# Substitutions in a nanobody against a Brachyspira TPR repeat-containing protein

The site on this TPR repeat-containing protein from Brachyspira posed a mixed chemical problem. Its helices displayed aromatic rings, prolines and aliphatic side chains among charged groups, so a binder had to cover nonpolar surface without cutting those charges off from water or a polar partner. All structures and binding effects described here were predicted by computation, and none was measured.

Target sequence, possibly one domain of the protein: MNNSIDNIKDMFHQADKLFQNKNYSEAKDIYLSILDISKDKYDNIKCFAQIAECSFHKKDFDNTLLYYNKSFDLEAIPDNILRLINICFTLKHFDLTLHYIKLLIETIKKLEHQYNNSSVFLPYYEEAVSFLRILSDNLGNNEAKDYLEKIEK

Starting nanobody: QGQLVESGGGLVQPGGSLRLSCADAGDNFSRSLIAWYRQAPGKERELVARIFRFGLTSYADFVKGRFTISRDNAKSTLYLQMNSLKPEDTAMYYCARLDLFGDEAPWFYWGQGTRVTVSA

Numbering runs sequentially along each chain and follows no antibody scheme. Every substitution was made in the nanobody, on the best design so far, called the baseline.

## CDR2 and the acidic residues facing it

In round 1, Arg53His + Phe54Gln gave a far poorer predicted binder than the start. In CDR2, Arg53 had formed a salt bridge with target Asp79 and a hydrogen bond with Asn80, while Phe54 lay against target Glu53 and Arg83. The variant could not be placed reliably, and the two effects could not be separated.

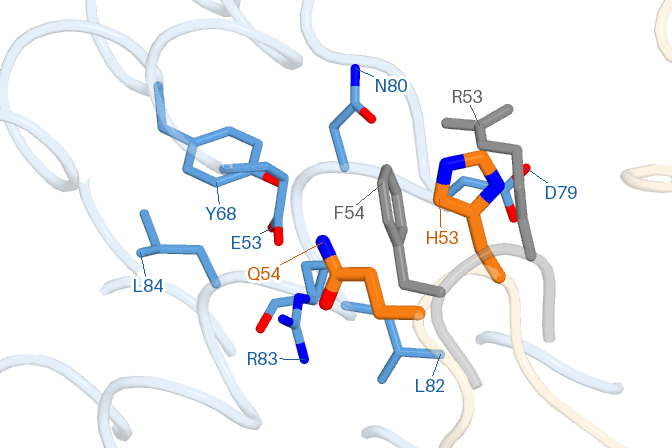
Arg53His + Phe54Gln overlaid on the baseline pose, with old side chains gray, new ones orange, and target residues including Asp79, Asn80 and Arg83 blue. The close-ups each come from a single predicted structure, whose polar contacts are dashed; some don't hold up in repeat predictions, and the text doesn't count them.

Round 2, Arg31Gln + Arg50Ile + Arg53Tyr, was expected to hurt greatly. Arg31 in CDR1 had only grazed target Asp79, but Arg50 had paired with target Glu126 and Glu127, and Arg53 with Asp79. No dependable pose emerged. Removing three positive charges opposite an acidic surface may have been too much at once.

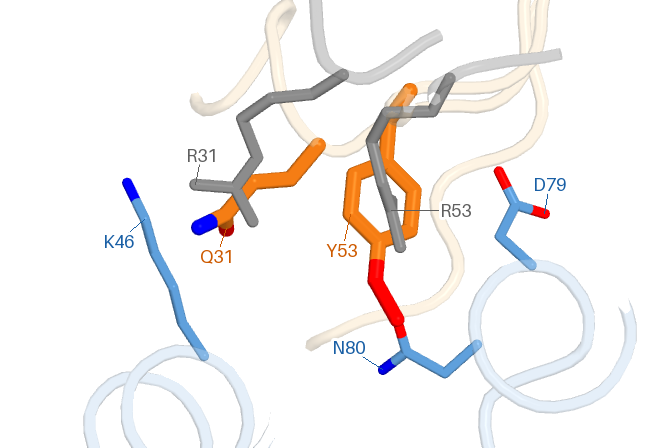
Arg31Gln and Arg53Tyr near target Lys46, Asp79 and Asn80.

Phe52Asp + Arg53Gly + Leu56Val made a much poorer predicted binder in round 3, with no clear binding position. Phe52 had sat among target Leu82, Pro123, Tyr124 and Glu127, and Leu56 had also touched Leu82. Aspartate probably suited this spot badly, being costly to bury and repelled by the glutamate, although it was not tested alone.

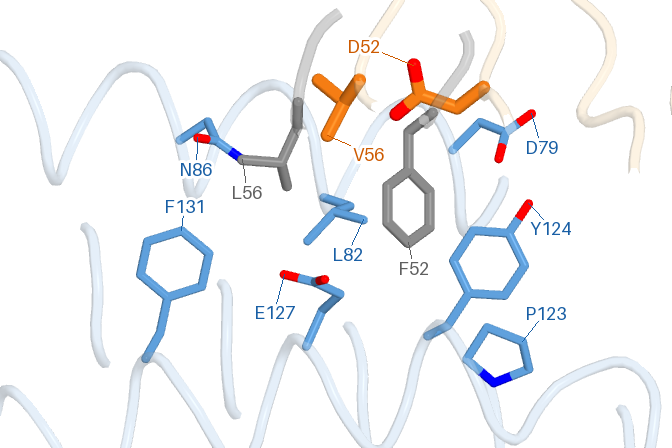
Phe52Asp and Leu56Val with target Leu82, Pro123, Tyr124 and Glu127.

Round 4 tried Arg50Asn + Ser58Leu, which was expected to hurt severely. Both original CDR2 residues had engaged target Glu127, Arg50 by a salt bridge and Ser58 by a hydrogen bond. The new geometry was uncertain, but asparagine is much shorter than arginine and a leucine side chain cannot donate a hydrogen bond, so the carboxylate may have lost both partners.

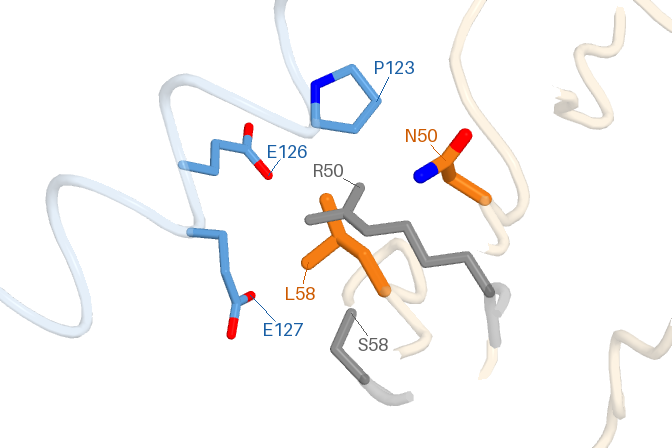
Arg50Asn + Ser58Leu beside target Pro123, Glu126 and Glu127.

With Phe52Tyr + Phe54Asp, round 5 produced a far poorer predicted binder that lacked a credible pose. One change added a hydroxyl to the ring beside target Leu82 and Tyr124. The other replaced the ring against target Arg83 with a carboxylate, possibly too near target Asp79. Either could have been responsible.

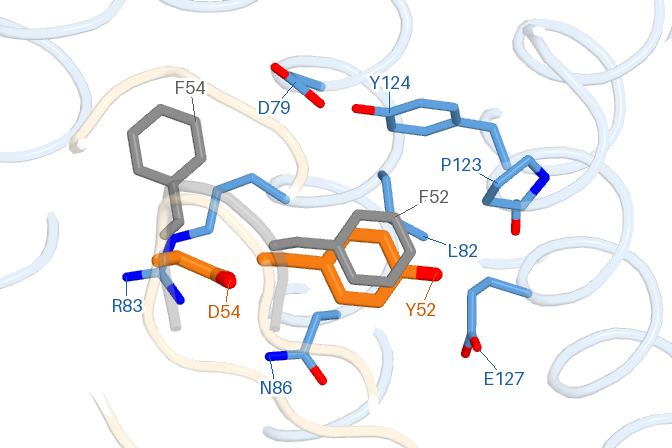
Phe52Tyr + Phe54Asp overlaid on the baseline pose, near target Asp79, Leu82, Arg83 and Tyr124.

## CDR1, CDR3 and the target's tyrosines

In round 6, Leu33Phe + Phe101Trp + Ala105Pro was expected to help, and it became the baseline. In CDR1, Phe33 kept leucine's contact with target Pro123 and added Tyr124. In CDR3, Trp101 lay against target Lys46 and Asn80, whereas phenylalanine had met Tyr42 and Ile77. Pro105 reached target Tyr115, where alanine had made no lasting contact.

Elsewhere, Arg50 gained packing against target Glu127, and target Leu82 exchanged its contact with binder Leu56 for one with Phe54. The added rings plausibly covered more surface, but the credit belonged to the three substitutions jointly.

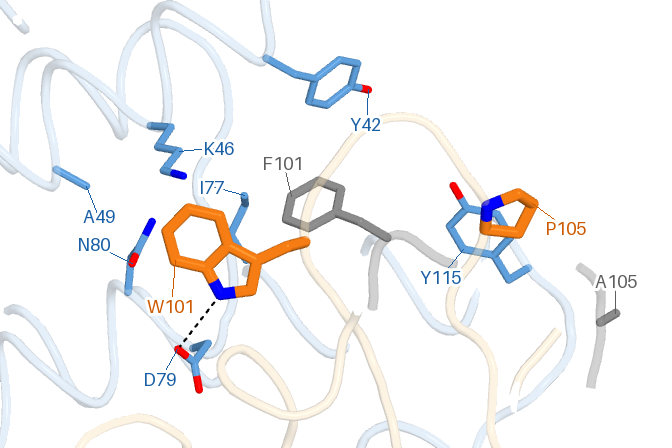
Phe101Trp and Ala105Pro among target Tyr42, Lys46, Ile77, Asn80 and Tyr115.

Ser30Arg + Phe33Leu + Gly102Ser, in round 7, was a much poorer predicted binder than this new baseline. Ser30 had had no regular partner, Phe33 had covered target Pro123 and Tyr124, and Gly102 had brushed target Tyr42. Losing the ring or restricting CDR3 at its glycine might have mattered, but there was no trustworthy pose to inspect.

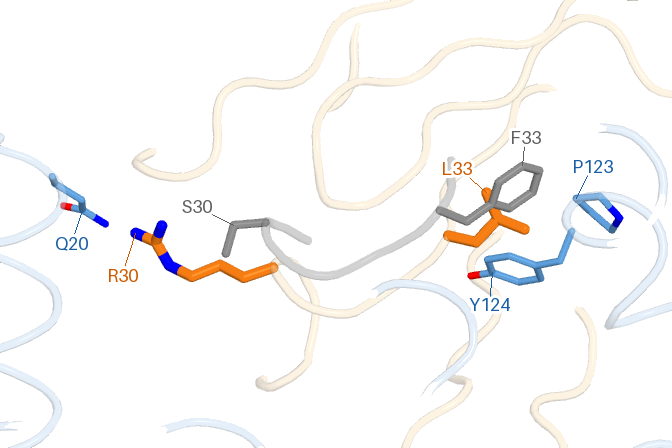
Ser30Arg and Phe33Leu with target Gln20, Pro123 and Tyr124.

## The CDR2 arginines and the CDR3 glycine

Round 8 tested Arg50His alone, and it was expected to hurt badly. Arginine had rested on target Pro123 and Glu127 while forming salt bridges with Glu126 and Glu127. The variant had no settled placement. Histidine, like the isoleucine and asparagine tried earlier, may have been too short to offer a polar partner to those glutamates.

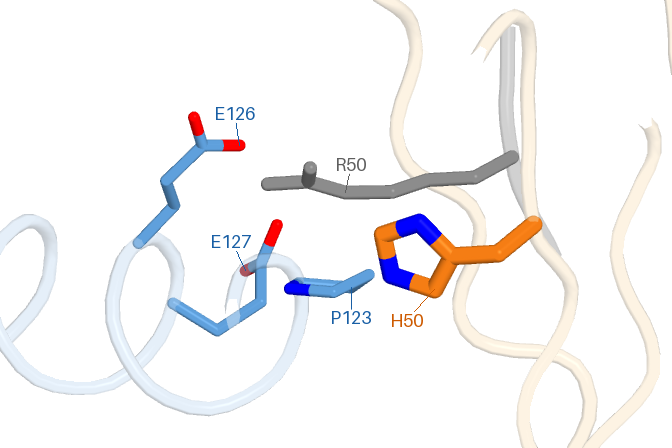
Arg50His opposite target Pro123, Glu126 and Glu127.

A far poorer predicted binder came from Arg53Glu + Gly102Arg in round 9. The pair put a negative charge where Arg53 had paired with target Asp79, and a bulky side chain where Gly102 had skimmed target Tyr42. Repulsion and crowding were both plausible, though the complex was too uncertain to show either.

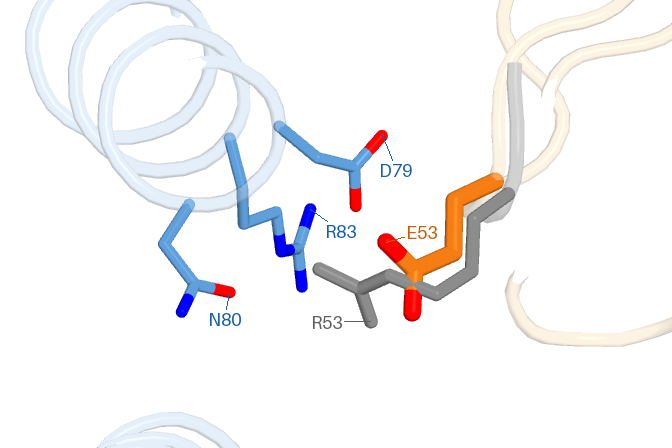
Arg53Glu overlaid on the baseline pose, beside target Asp79, Asn80 and Arg83.

Round 10 combined Arg50Leu + Phe52Asp + Gly102Ala and was expected to hurt greatly, leaving no reliable pose. Leucine could not reproduce the salt bridges to target Glu126 and Glu127, and aspartate again displaced the ring beside target Pro123 and Tyr124. These changes obscured any effect of the extra methyl group at binder position 102.

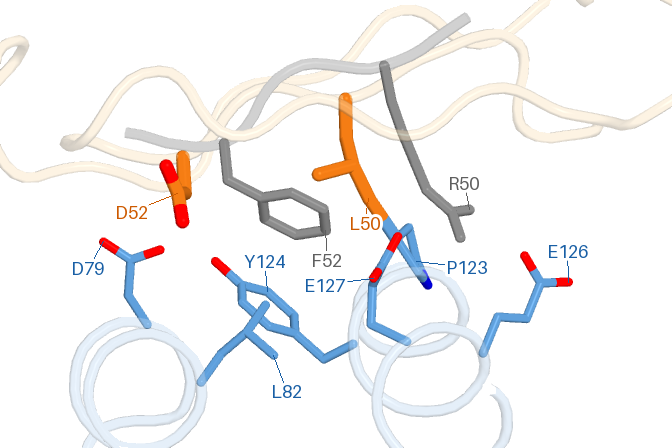
Arg50Leu and Phe52Asp facing target Leu82, Pro123, Tyr124, Glu126 and Glu127.

## The CDR3 prolines and the tip of CDR2

Pro106His, the only substitution in round 11, yielded a much poorer predicted binder. Proline had nestled among target Tyr115, Val120 and Phe121, whereas histidine kept no consistent contact. A compact, nonpolar ring probably suited this hydrophobic patch, and proline's restricted backbone may also have held CDR3 in shape.

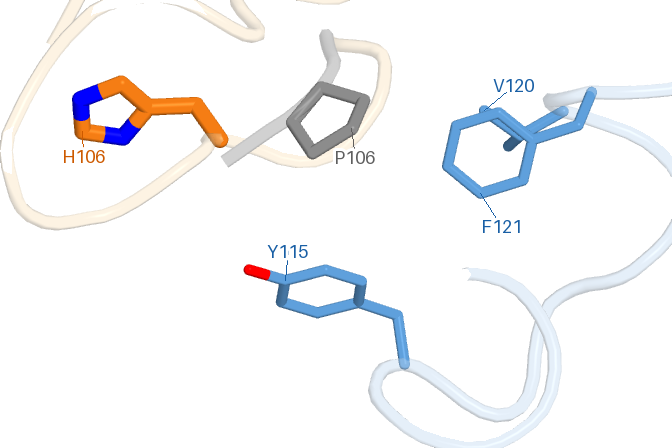
Pro106His with target Tyr115, Val120 and Phe121.

In round 12, Phe54Asp + Pro105Ile was expected to hurt severely. In the baseline, Phe54 lay across target Leu82, Arg83 and Asn86, and Pro105 against target Tyr115. The variant altered two separate packing sites and could not be positioned with confidence.

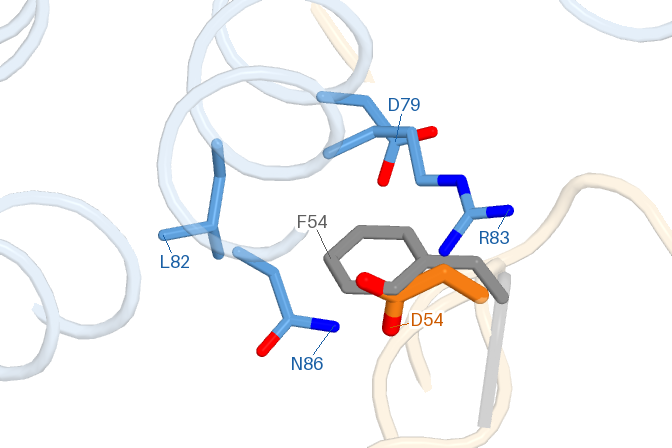
Phe54Asp overlaid on the baseline pose, near target Leu82, Arg83 and Asn86.

Round 13, Phe54Leu + Pro105Ile, was also a far poorer predicted binder with an unresolved pose. Keeping a hydrophobic residue opposite target Leu82 did not rescue the pair. Either the flat ring at position 54 mattered, or the shared Pro105Ile was damaging, or both.

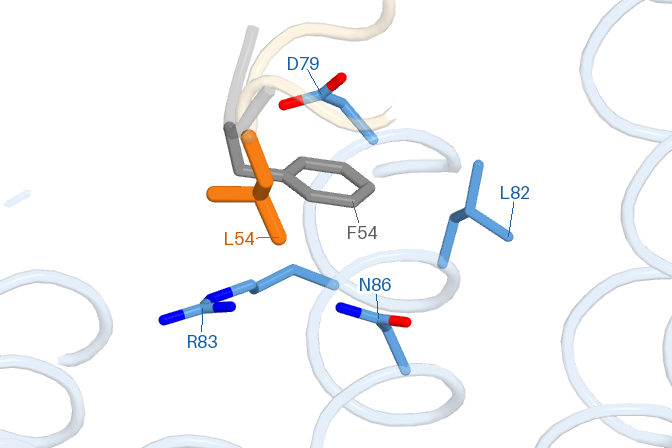
Phe54Leu overlaid on the baseline pose, with target Asp79, Leu82, Arg83 and Asn86.

Arg53Ser, in round 14, was expected to help greatly and was carried forward. Serine gave up the salt bridge to target Asp79 and the hydrogen bond to Asn80, keeping only a glancing contact with Asp79. Meanwhile Leu56 regained target Leu82, Trp101 reached target Ile77, and Asp103 hydrogen-bonded to target Tyr42.

The local contacts did not explain the gain. Perhaps a small polar side chain let the loops settle more favorably. Histidine, tyrosine, glycine and glutamate had appeared here only alongside other changes, so those rounds had never shown that arginine was needed.

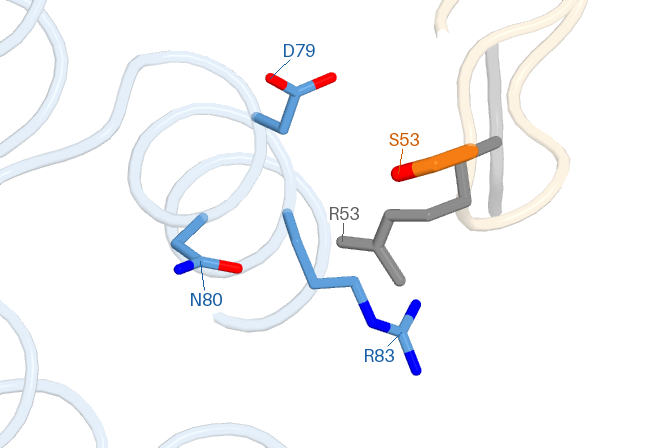
Arg53Ser next to target Asp79, Asn80 and Arg83.

## Around target Val120, Pro123 and Glu127

Round 15 introduced Phe33Leu + Gly102Ser + Trp107Pro, a poorer predicted binder than the Ser53 baseline. Leu33 still touched target Pro123 and Tyr124 and added a backbone hydrogen bond to Asp79. However, Ser102 lost the backbone hydrogen bond that glycine now made to target Tyr42, and Pro107 lost tryptophan's faint contact with target Val120.

CDR2 also shed contacts with target Leu82 and Glu127. New CDR1 interactions with target Asp16 and Lys46, which included a close approach of like charges, apparently did not compensate.

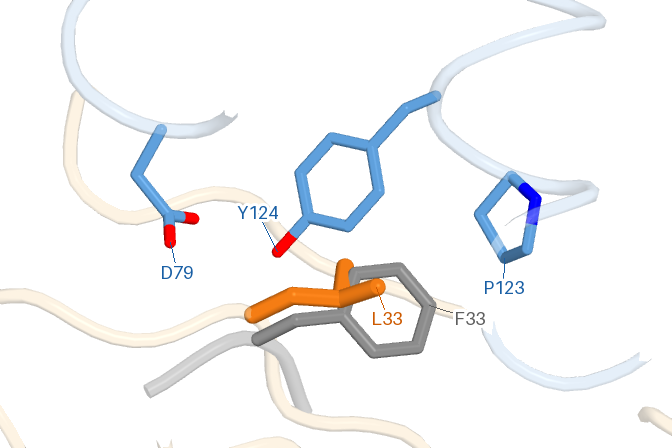
Phe33Leu with target Asp79, Pro123 and Tyr124.

Arg31Ile + Phe54Glu + Leu98Lys was expected to hurt badly in round 16, and no convincing complex was found. Arg31 had been marginal at target Asp79, but Phe54 had covered target Leu82, Arg83 and Asn86, and Leu98 in CDR3 had met target Val120. Placing charges at two nonpolar packing positions was the likeliest cause.

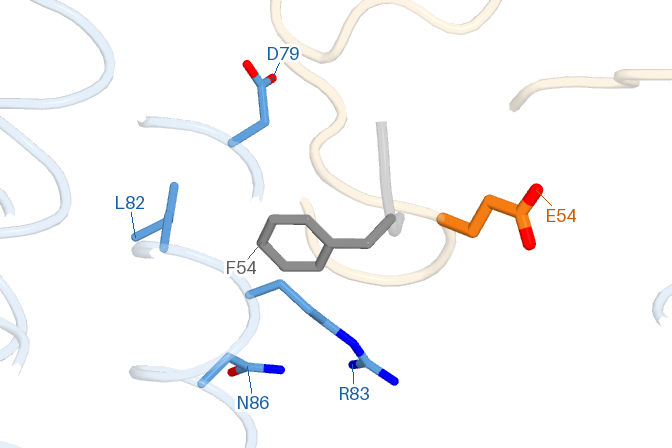
Phe54Glu overlaid on the baseline pose, beside target Asp79, Leu82, Arg83 and Asn86.

In round 17, Arg50Tyr + Trp107Tyr gave a better predicted binder, which became the baseline. Tyr50 kept the packing against target Pro123 and Glu127 and traded both salt bridges for a hydrogen bond to Glu127. This suggested that reach and a polar tip could serve in place of charge. Tyr107 lay against target Asn117, whereas tryptophan had scarcely reached Val120.

In CDR1, Asn28 gained a hydrogen bond to target Lys46, and Arg31 formed a salt bridge with target Asp16 while approaching the like-charged Lys46. Binder Leu56, Ser58 and Leu100 lost contacts with target Leu82, Glu127 and Tyr124, respectively. Neither tyrosine was tested alone.

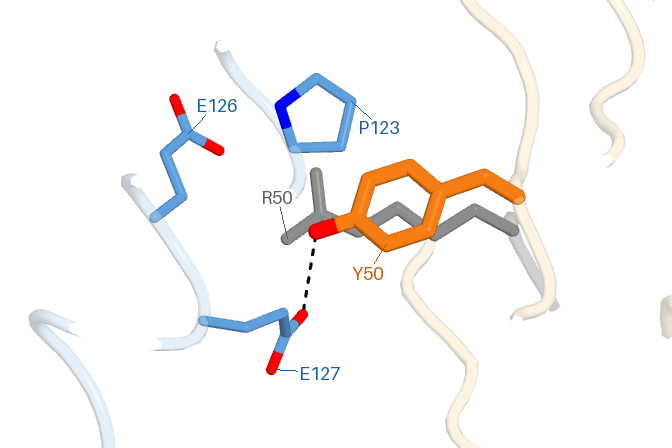
Arg50Tyr facing target Pro123, Glu126 and Glu127.

Round 18, Arg31Asn + Tyr50Arg, was expected to hurt and was not kept. Arg50 recovered its salt bridges with target Glu126 and Glu127, and Ser58 its hydrogen bond. Asn31, however, lost the salt bridge to target Asp16 and only grazed Lys46 and Asp79. The hydrogen bonds from Asn28 to target Lys46 and from the Pro106 backbone to target Asn117 also disappeared. The restored contacts were evidently insufficient, though either substitution could have carried the cost.

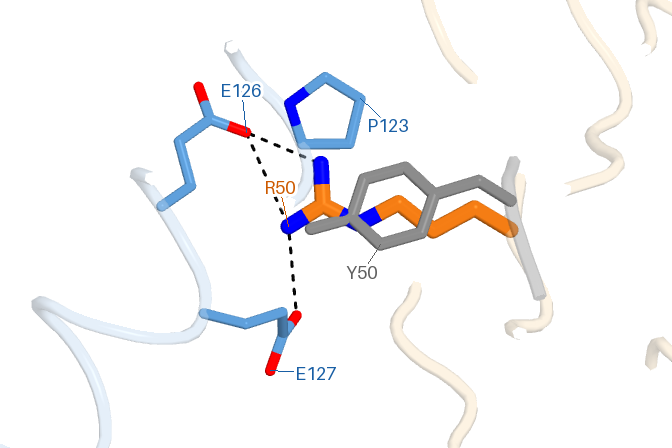
Tyr50Arg near target Pro123, Glu126 and Glu127.

## The whole interface

The best design came from round 17 and carried Leu33Phe + Arg50Tyr + Arg53Ser + Phe101Trp + Ala105Pro + Trp107Tyr. It was a far better predicted binder than the start, with a confidently modelled interface.

Final nanobody: QGQLVESGGGLVQPGGSLRLSCADAGDNFSRSFIAWYRQAPGKERELVAYIFSFGLTSYADFVKGRFTISRDNAKSTLYLQMNSLKPEDTAMYYCARLDLWGDEPPYFYWGQGTRVTVSA

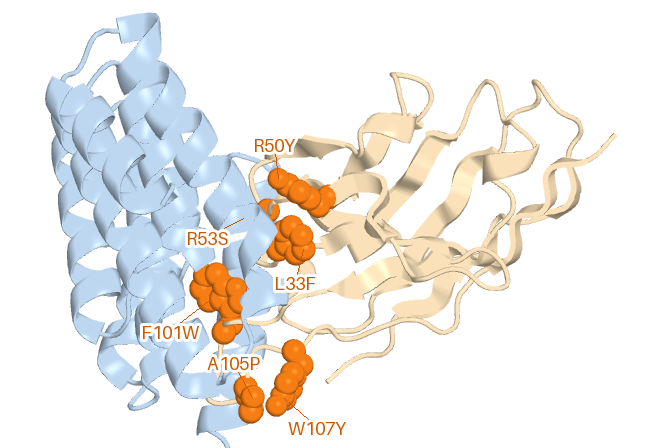
The final complex, with the target pale blue, the binder pale orange, and side chains that differ from the start as orange spheres.

The predictions favored aromatic residues at binder positions 33, 50 and 52 around target Pro123, Tyr124 and Glu127, with Phe54 across target Leu82, Arg83 and Asn86. Position 50 did best with a long side chain ending in a hydrogen-bond donor, tyrosine in the top design. At position 53, serine was strongly preferred to arginine despite the lost salt bridge.

In CDR3, the clearest preference was for Pro106 against target Tyr115 and Phe121. The favored design extended that nonpolar packing with Leu98, Leu100 and Pro105, and set Trp101 against target Lys46, Ile77 and Asn80. Its polar contacts included Gly102 and Asp103 with target Tyr42, and Arg31 with target Asp16.

The predictions argued against histidine at binder positions 50 and 106. On the weaker evidence of combined substitutions, they also disfavored other short side chains at 50, acids at 52 or 54, lysine at 98, and replacement of Gly102 or Pro105.